Side-chain swaps in an antibody against diphtheria toxin repressor

The target is the diphtheria toxin repressor: MYQNRRYSQKKLSPSKEEYLKAIYKLSEKTQSVRSIDLAAYLGFSKPSINNAVAILQEAGLVVKPLGGEIHLTDEGRKQGQIIIAKFQLIKQFLIAYCNVNEQTASEDACKMEHIISDEATFALKKYLNQV

The starting antibody Fv, numbered sequentially along its heavy (H:) and light (L:) chains, is: VH: EVQLVESGGGLVQPGGSLRLSCAASGFTFSNYEMNWVRQAPGKGLEWVSWISSSGSETYYADSVKGRFTISRDNAKNSLSLQMNSLRDEDTAVYYCARDVLFFFVDDPGVWGQGTTVTVSS VL: DIQMTQSPSSVSASVGDRVTITCRASQGIDFELAWYQQKPGKAPKFLIYAASLLASGVPSRFSGSGSGTDFTLTISSLQPEDFATYYCLQLKTSVLTFGGGTKVEIK

Predicted complex (target, then binder):
Amino acid sequence: MYQNRRYSQKKLSPSKEEYLKAIYKLSEKTQSVRSIDLAAYLGFSKPSINNAVAILQEAGLVVKPLGGEIHLTDEGRKQGQIIIAKFQLIKQFLIAYCNVNEQTASEDACKMEHIISDEATFALKKYLNQV
Amino acid sequence: EVQLVESGGGLVQPGGSLRLSCAASGFTFSNYEMNWVRQAPGKGLEWVSWISSSGSETYYADSVKGRFTISRDNAKNSLSLQMNSLRDEDTAVYYCARDVLFFFVDDPGVWGQGTTVTVSS
Amino acid sequence: DIQMTQSPSSVSASVGDRVTITCRASQGIDFELAWYQQKPGKAPKFLIYAASLLASGVPSRFSGSGSGTDFTLTISSLQPEDFATYYCLQLKTSVLTFGGGTKVEIK
Repeated sequence: MYQNRRYSQKKLSPSKEEYLKAIYKLSEKTQSVRSIDLAAYLGFSKPSINNAVAILQEAGLVVKPLGGEIHLTDEGRKQGQIIIAKFQLIKQFLIAYCNVNEQTASEDACKMEHIISDEATFALKKYLNQV
Repeated sequence: EVQLVESGGGLVQPGGSLRLSCAASGFTFSNYEMNWVRQAPGKGLEWVSWISSSGSETYYADSVKGRFTISRDNAKNSLSLQMNSLRDEDTAVYYCARDVLFFFVDDPGVWGQGTTVTVSS
Repeated sequence: DIQMTQSPSSVSASVGDRVTITCRASQGIDFELAWYQQKPGKAPKFLIYAASLLASGVPSRFSGSGSGTDFTLTISSLQPEDFATYYCLQLKTSVLTFGGGTKVEIK
């Protein structure tokens, strides 16, 4: 199957990928993310945030110094970019080829982005590029 | 509009130094790995150096190792190339280039217009 | 480092001709290959990524194929604006390597 050695394919649960995606989105305008801003963005409790950050740090996707802010690693940034690209591709397909309204397409793409394989994503991209 | 603008090129004698700069705008600079690529007059493209999104990792072509240093300042959206101990063979147009990271990221390769470095006695 | 061997170094062709350019990698790079077009005095223009995907705005007469070590760029019907130099680039590693280029000239 397809493998891109310029990034590591870490196996995160869909819920942990939502945390990573949120950190990525918040960090687009800053170099670091406060836990309180992440909690507010996701609507989750501080214990849930702390737990998710610890898992992401163990996976090498973020670093959070004690008492400090959350920073994406280079690998975390790559993984966040991949999740966003999968979202956009799936949404494009649902709207353009399946005639799904934008709100439904966004909601479904948000869920599908965490379970679609890189192989299926590549095949979908290739199909959409041809048409 | 996504832009990369190089500056700092010029005429320099062998053994001299120059510092090239690249100003990025229109995109989140800190999300992207960056490259310097050069092209000698009438020659093909030659990769020079790469830097990770955070700046924590760098790689260099063998032809420039120990003489060139790539760096970035994500707060200022700038990429730099410090060039020391310049040689005649370093004469080229130097391009700043945003890396293309992954097969389904629809990011066309973004290159600056280039800045010319001439190393001549 | 991964070396890219591009051939031919030049080709003379007429408008309407089918042009084929090849790149061979010294080791497997899966689909991590891009093709660039460069006209004199201009920065390179991105044509194809992931070996076979056309960049936005690139005409459908351009196509790419291959995986692993052997890759091909094809121009199905050469147009006047296609006379340029074409480069392949491997993207599998952070140490990027270009092919030597292929100059497509008017016959």

All structures and binding effects described here are computed predictions, not measurements.

In silico, the H:L101W + H:F103W + L:S94H mutant improves on the affinity of the starting design. In the third heavy-chain loop, H:Trp101 trades a backbone hydrogen bond to target Asn4 for packing against Tyr7 and Lys78 (residues without a prefix are the target's). H:Trp103 keeps its predecessor's contact with Phe122, leaves Tyr2 and reaches Asp118 and Thr121. L:His94 rests against Arg6, where serine had no stable partner. The larger rings probably cover more surface, though no single swap can be credited. This mutant becomes the current lead.

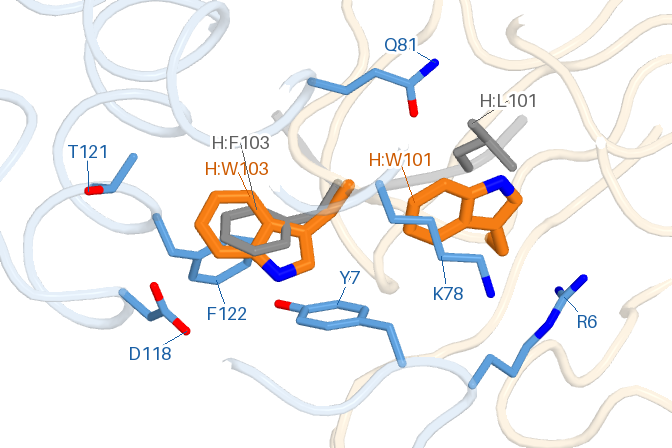
H:L101W and H:F103W, with old side chains in gray, new ones in orange, and target residues including Tyr7, Lys78, Asp118 and Phe122 in blue. In every panel, a dashed line is a polar contact in that particular model; the description keeps to bonds found in a majority of the models.

The binder with L:L54K is predicted to outbind the current lead. This position in the second light-chain loop makes a backbone hydrogen bond to Asn129 with either residue. Elsewhere, H:Val105 settles against Ala85, and Lys125 gains a hydrogen bond with L:Tyr49 while losing a salt bridge with H:Asp106. The benefit may be indirect, since the new lysine's own contact does not explain it. The swap is kept.

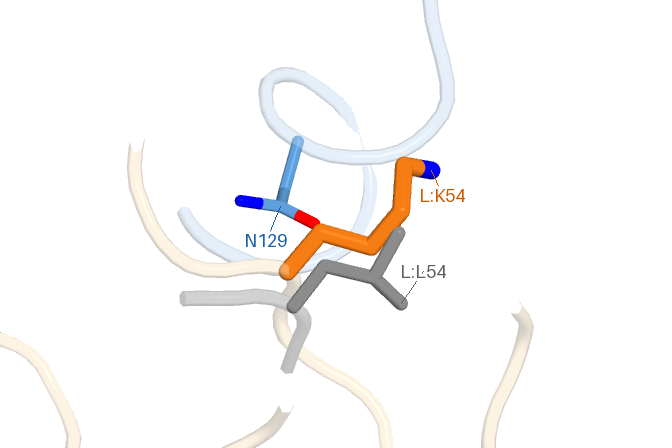
L:L54K beside target Asn129.

Modelled binding improves under H:F104L + L:D30E. H:Phe104 lay against Ile82, Ala85, Lys86 and Thr121, whereas leucine only grazes Gln81 and Lys125. L:Glu30 brushes Gln3, where aspartate had no lasting contact. In the resulting design H:Trp103 covers Ile82 and Lys86, so a smaller neighbor may give it room, although the two swaps are not tested separately. Both pass into the current lead.

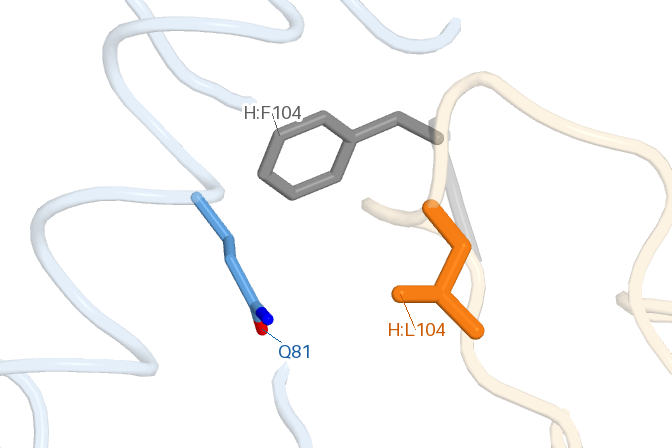
H:F104L near target Gln81, with the old binder laid onto the new pose.

The L:K54L + L:K92D mutant is predicted to form a far weaker complex than the current lead. L:Lys92 only skimmed Asn4 and Arg5, while aspartate makes a backbone hydrogen bond to the first and a salt bridge to the second. However, L:Leu54 loses Asn129, and H:Asn31 stops packing against Arg77. Undoing the helpful lysine swap may outweigh an attractive new charge pair. Neither swap is kept.

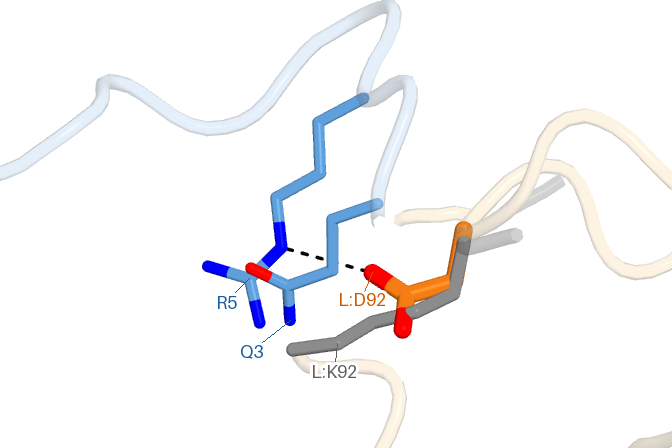
L:K92D near target Gln3 and Arg5, with the old binder laid onto the new pose.

The H:W103F + L:K54L + L:T93G mutant loses much of its predicted affinity. The binder shifts, and H:Phe103 meets Arg5 and Phe122 instead of the tryptophan's helical patch of Ile82, Lys86, Asp118 and Thr121. L:Leu54 retains the Asn129 bond, L:Gly93 exchanges a faint contact with Arg6 for one with Tyr2, and L:His94 leaves Arg6. The smaller ring may be unable to span the patch, but the other swaps could share the cost. The current lead stands.

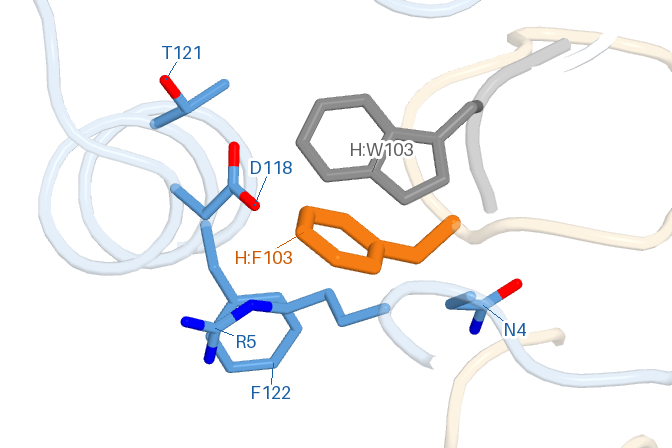
H:W103F among target Arg5, Asp118, Thr121 and Phe122, with the old binder laid onto the new pose.

In silico, the affinity of H:E33I + H:W101Y + L:K54L falls far below that of the current lead. Isoleucine cannot replace the salt bridges from H:Glu33 to Arg6 and Lys78. In a shifted pose, H:Tyr101 hydrogen-bonds to Asp74 and keeps Lys78 but gives up Tyr7, Gln81 and Ile82, while L:Leu54 still bonds to Asn129. Removing an acid from between two basic residues plausibly contributes to the loss.

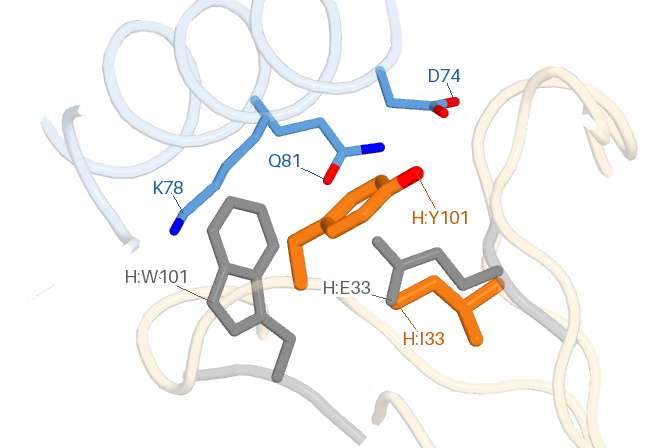
H:E33I and H:W101Y near target Asp74, Lys78 and Gln81, with the old binder laid onto the new pose.

The binder with H:L104W is predicted to underperform the current lead. Tryptophan packs against Tyr7 and Ile82, more contact than leucine made, but the binder moves: H:Trp101 loses Ile82, and H:Phe102 loses Phe122 and Lys125. A large ring here appears to compete for surface that its neighbors already use.

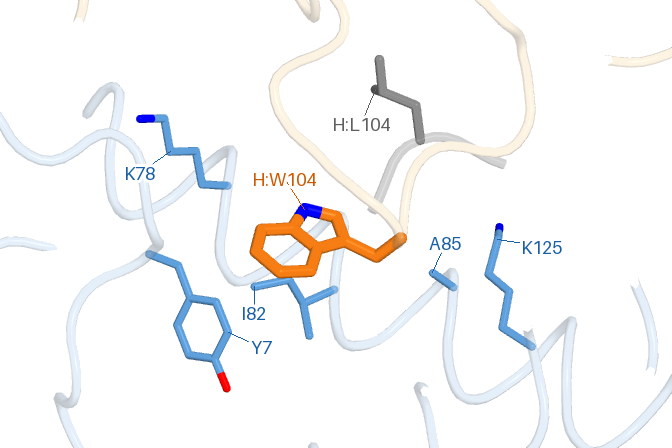
H:L104W near target Tyr7, Ile82 and Lys125, with the old binder laid onto the new pose.

Computed binding is severely impaired under H:S54N + L:H94W. In the current lead, H:Ser54 hydrogen-bonds to Asp74 through both backbone and side chain, and L:His94 lies against Arg6. Both replacements are bulkier and may fit poorly, but the mutant cannot be placed reliably on the target, so its contacts are unknown.

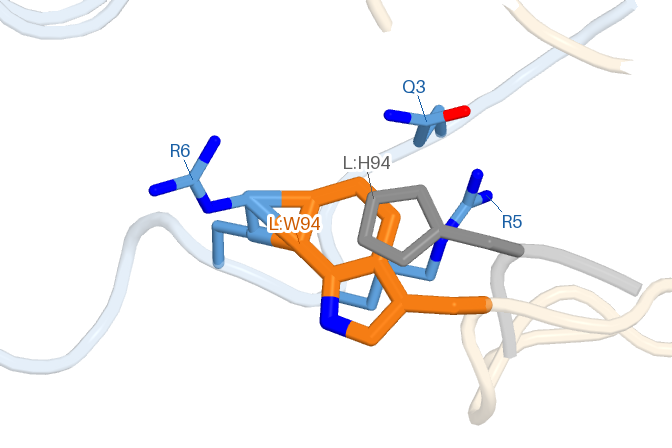
L:H94W with target Gln3, Arg5 and Arg6.

The modelled complex with L:L96G is less tight than that of the current lead. Leucine only brushes Arg6, yet with glycine, which makes no stable contact, the pose changes. H:Phe102 leaves Phe122 and Lys125, and H:Glu57 approaches the like-charged Asp74. The leucine may support the shape of the binding site in a way that flexible glycine cannot.

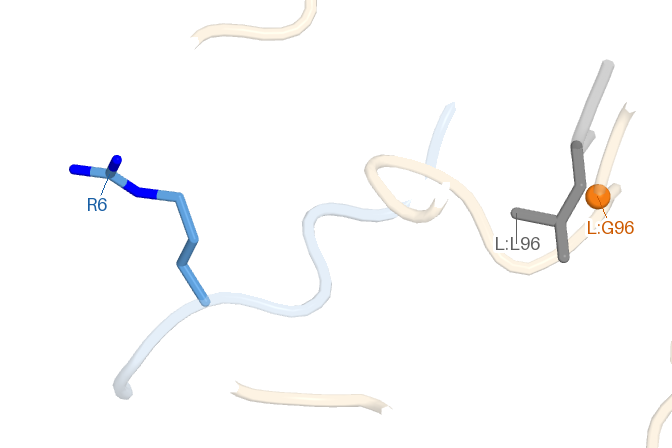
L:L96G beside target Arg6.

The H:W101Y mutant loses predicted affinity relative to the current lead. Tyrosine offers a hydrogen bond to Gln81 in place of packing across Tyr7, Lys78, Gln81 and Ile82, and the neighboring rings change partners as the binder shifts. Seen alone, this swap suggests that the broad indole face is worth more here than a polar bond.

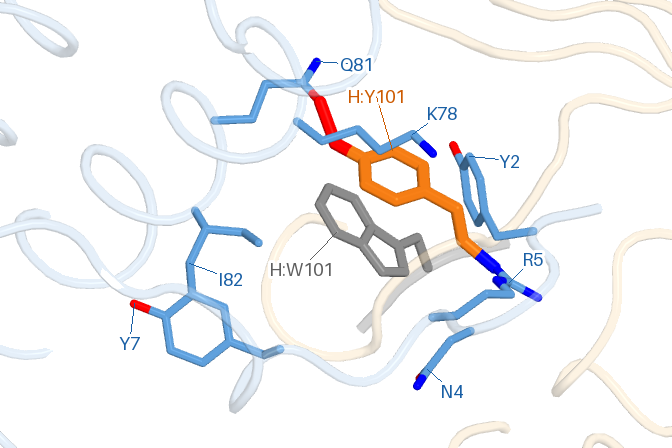
H:W101Y among target Tyr7, Lys78, Gln81 and Ile82.

In silico, affinity declines from the current lead with H:F102Y + H:L104F + L:F31L. H:Tyr102 abandons Tyr2, Thr121, Phe122 and Lys125 for Tyr7 and Ile82, hydrogen-bonding to Tyr7. L:Leu31 keeps Phe122 and adds Tyr2. H:Phe104 reclaims its old patch, including Ile82 and Lys86, just as H:Trp103 loses those two residues. This again suggests competition within the loop, though the three effects cannot be separated.

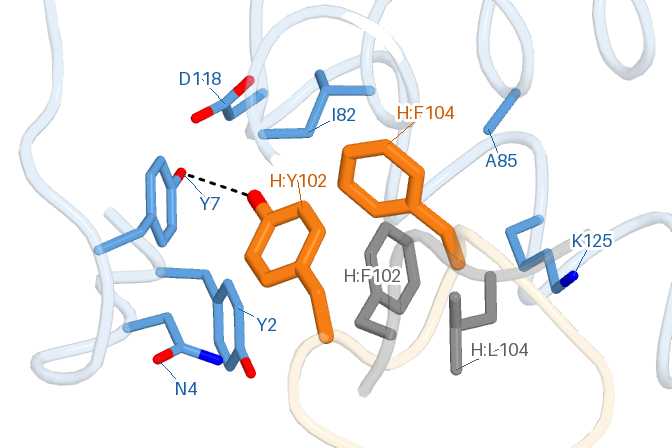
H:F102Y and H:L104F among target Tyr2, Tyr7, Ile82, Ala85 and Lys125.

The binder with H:N31R + H:E33R + H:F102V is expected to fall far short of the current lead. No dependable pose emerges, so only the old contacts offer clues. H:Asn31 hydrogen-bonded to Tyr24, Glu28, Arg77 and Gln81, and H:Glu33 paired with Arg6 and Lys78. Two arginines would bring positive charge toward already basic sites, while valine removes the ring that lay against Tyr2 and Phe122.

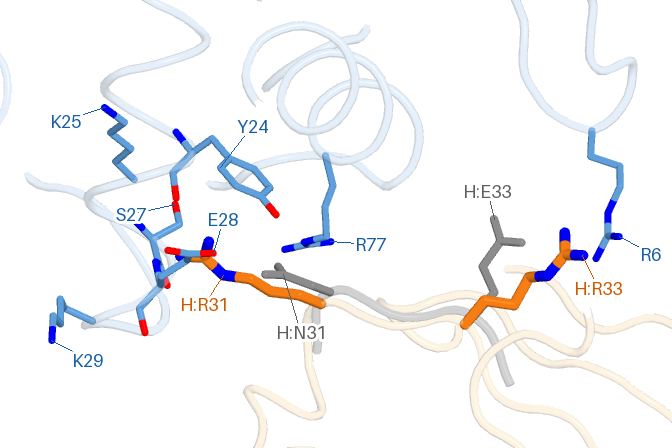
H:N31R and H:E33R near target Arg6, Tyr24, Glu28 and Arg77, with the mutant laid onto the earlier design's pose.

Predicted binding is impaired under H:S53P. Serine lightly touched Asp74 and Arg77, and proline packs against Asp74, but the binder shifts, taking H:Phe102 off Phe122 and Lys125 and H:Trp103 off Ile82. Proline's constrained backbone may reshape the second heavy-chain loop, with effects across the interface.

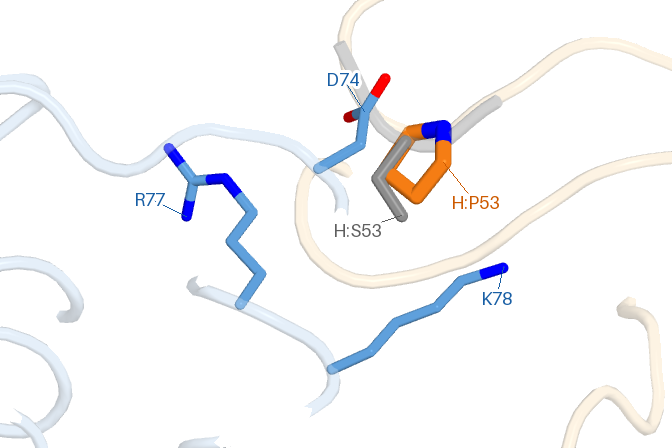
H:S53P near target Asp74, Arg77 and Lys78.

The complex with L:K54L + L:H94S is computed to be much looser than that of the current lead. Both swaps restore starting residues, at positions that contact Asn129 and Arg6 respectively. The mutant's pose is too uncertain to interpret. The result agrees with the earlier benefit of L:Lys54 but leaves the histidine's share unresolved.

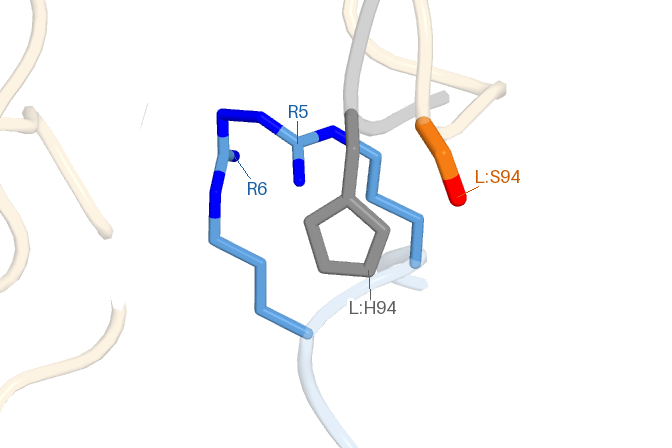
L:H94S beside target Arg5 and Arg6.

The L:E32M mutant loses modelled affinity against the current lead. Glutamate both hydrogen-bonds to Tyr2 and packs against it, whereas methionine merely grazes Arg5. A new salt bridge from L:Glu30 to Arg5 apparently does not make up for the lost polar contact.

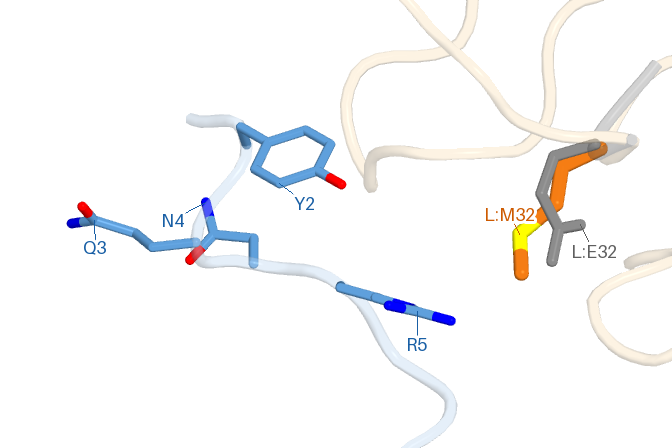
L:E32M near target Tyr2 and Arg5.

The best design overall carries H:L101W + H:F103W + H:F104L + L:D30E + L:L54K + L:S94H. It is predicted to bind far better than the starting antibody, with moderate confidence in the modelled interface. Its sequence is: VH: EVQLVESGGGLVQPGGSLRLSCAASGFTFSNYEMNWVRQAPGKGLEWVSWISSSGSETYYADSVKGRFTISRDNAKNSLSLQMNSLRDEDTAVYYCARDVWFWLVDDPGVWGQGTTVTVSS VL: DIQMTQSPSSVSASVGDRVTITCRASQGIEFELAWYQQKPGKAPKFLIYAASLKASGVPSRFSGSGSGTDFTLTISSLQPEDFATYYCLQLKTHVLTFGGGTKVEIK

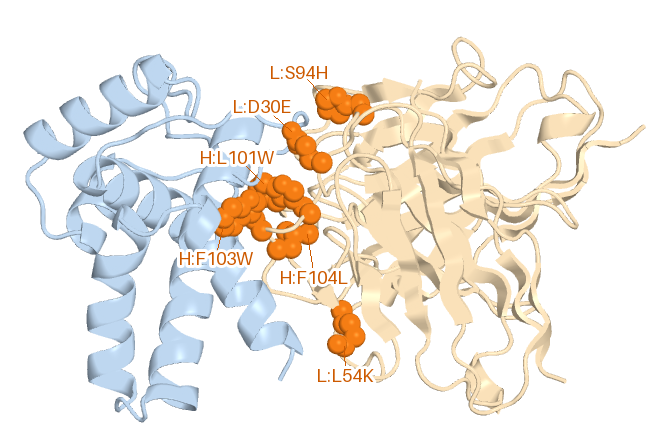
The whole final complex, with the target in pale blue, the binder in pale orange and side chains that differ from the start as orange spheres.

For this target, the predictions favor an aromatic core of H:Trp101, H:Phe102 and H:Trp103, spread over Tyr2, Tyr7 and the helical surfaces around Ile82 and Phe122, with a smaller residue such as H:Leu104 beside it. Around that core they favor matched polar groups: acidic H:Glu33 at Arg6 and Lys78, H:Asp99 at Arg6, H:Asn31 at Tyr24 and Arg77, and L:Glu32 at Tyr2. The small hydroxyls of H:Ser52, H:Ser54 and H:Ser56 hold Asp74. L:Lys54 is preferred to leucine, and L:His94 at Arg6 seems worth retaining, although it is never tested alone.

The predictions disfavor a large ring in place of H:Leu104, loss of the acids that meet Arg6 and Tyr2, proline in place of H:Ser53 and glycine in place of L:Leu96. They also tend to penalize a new local contact when it comes with the aromatic core being pulled from its partners.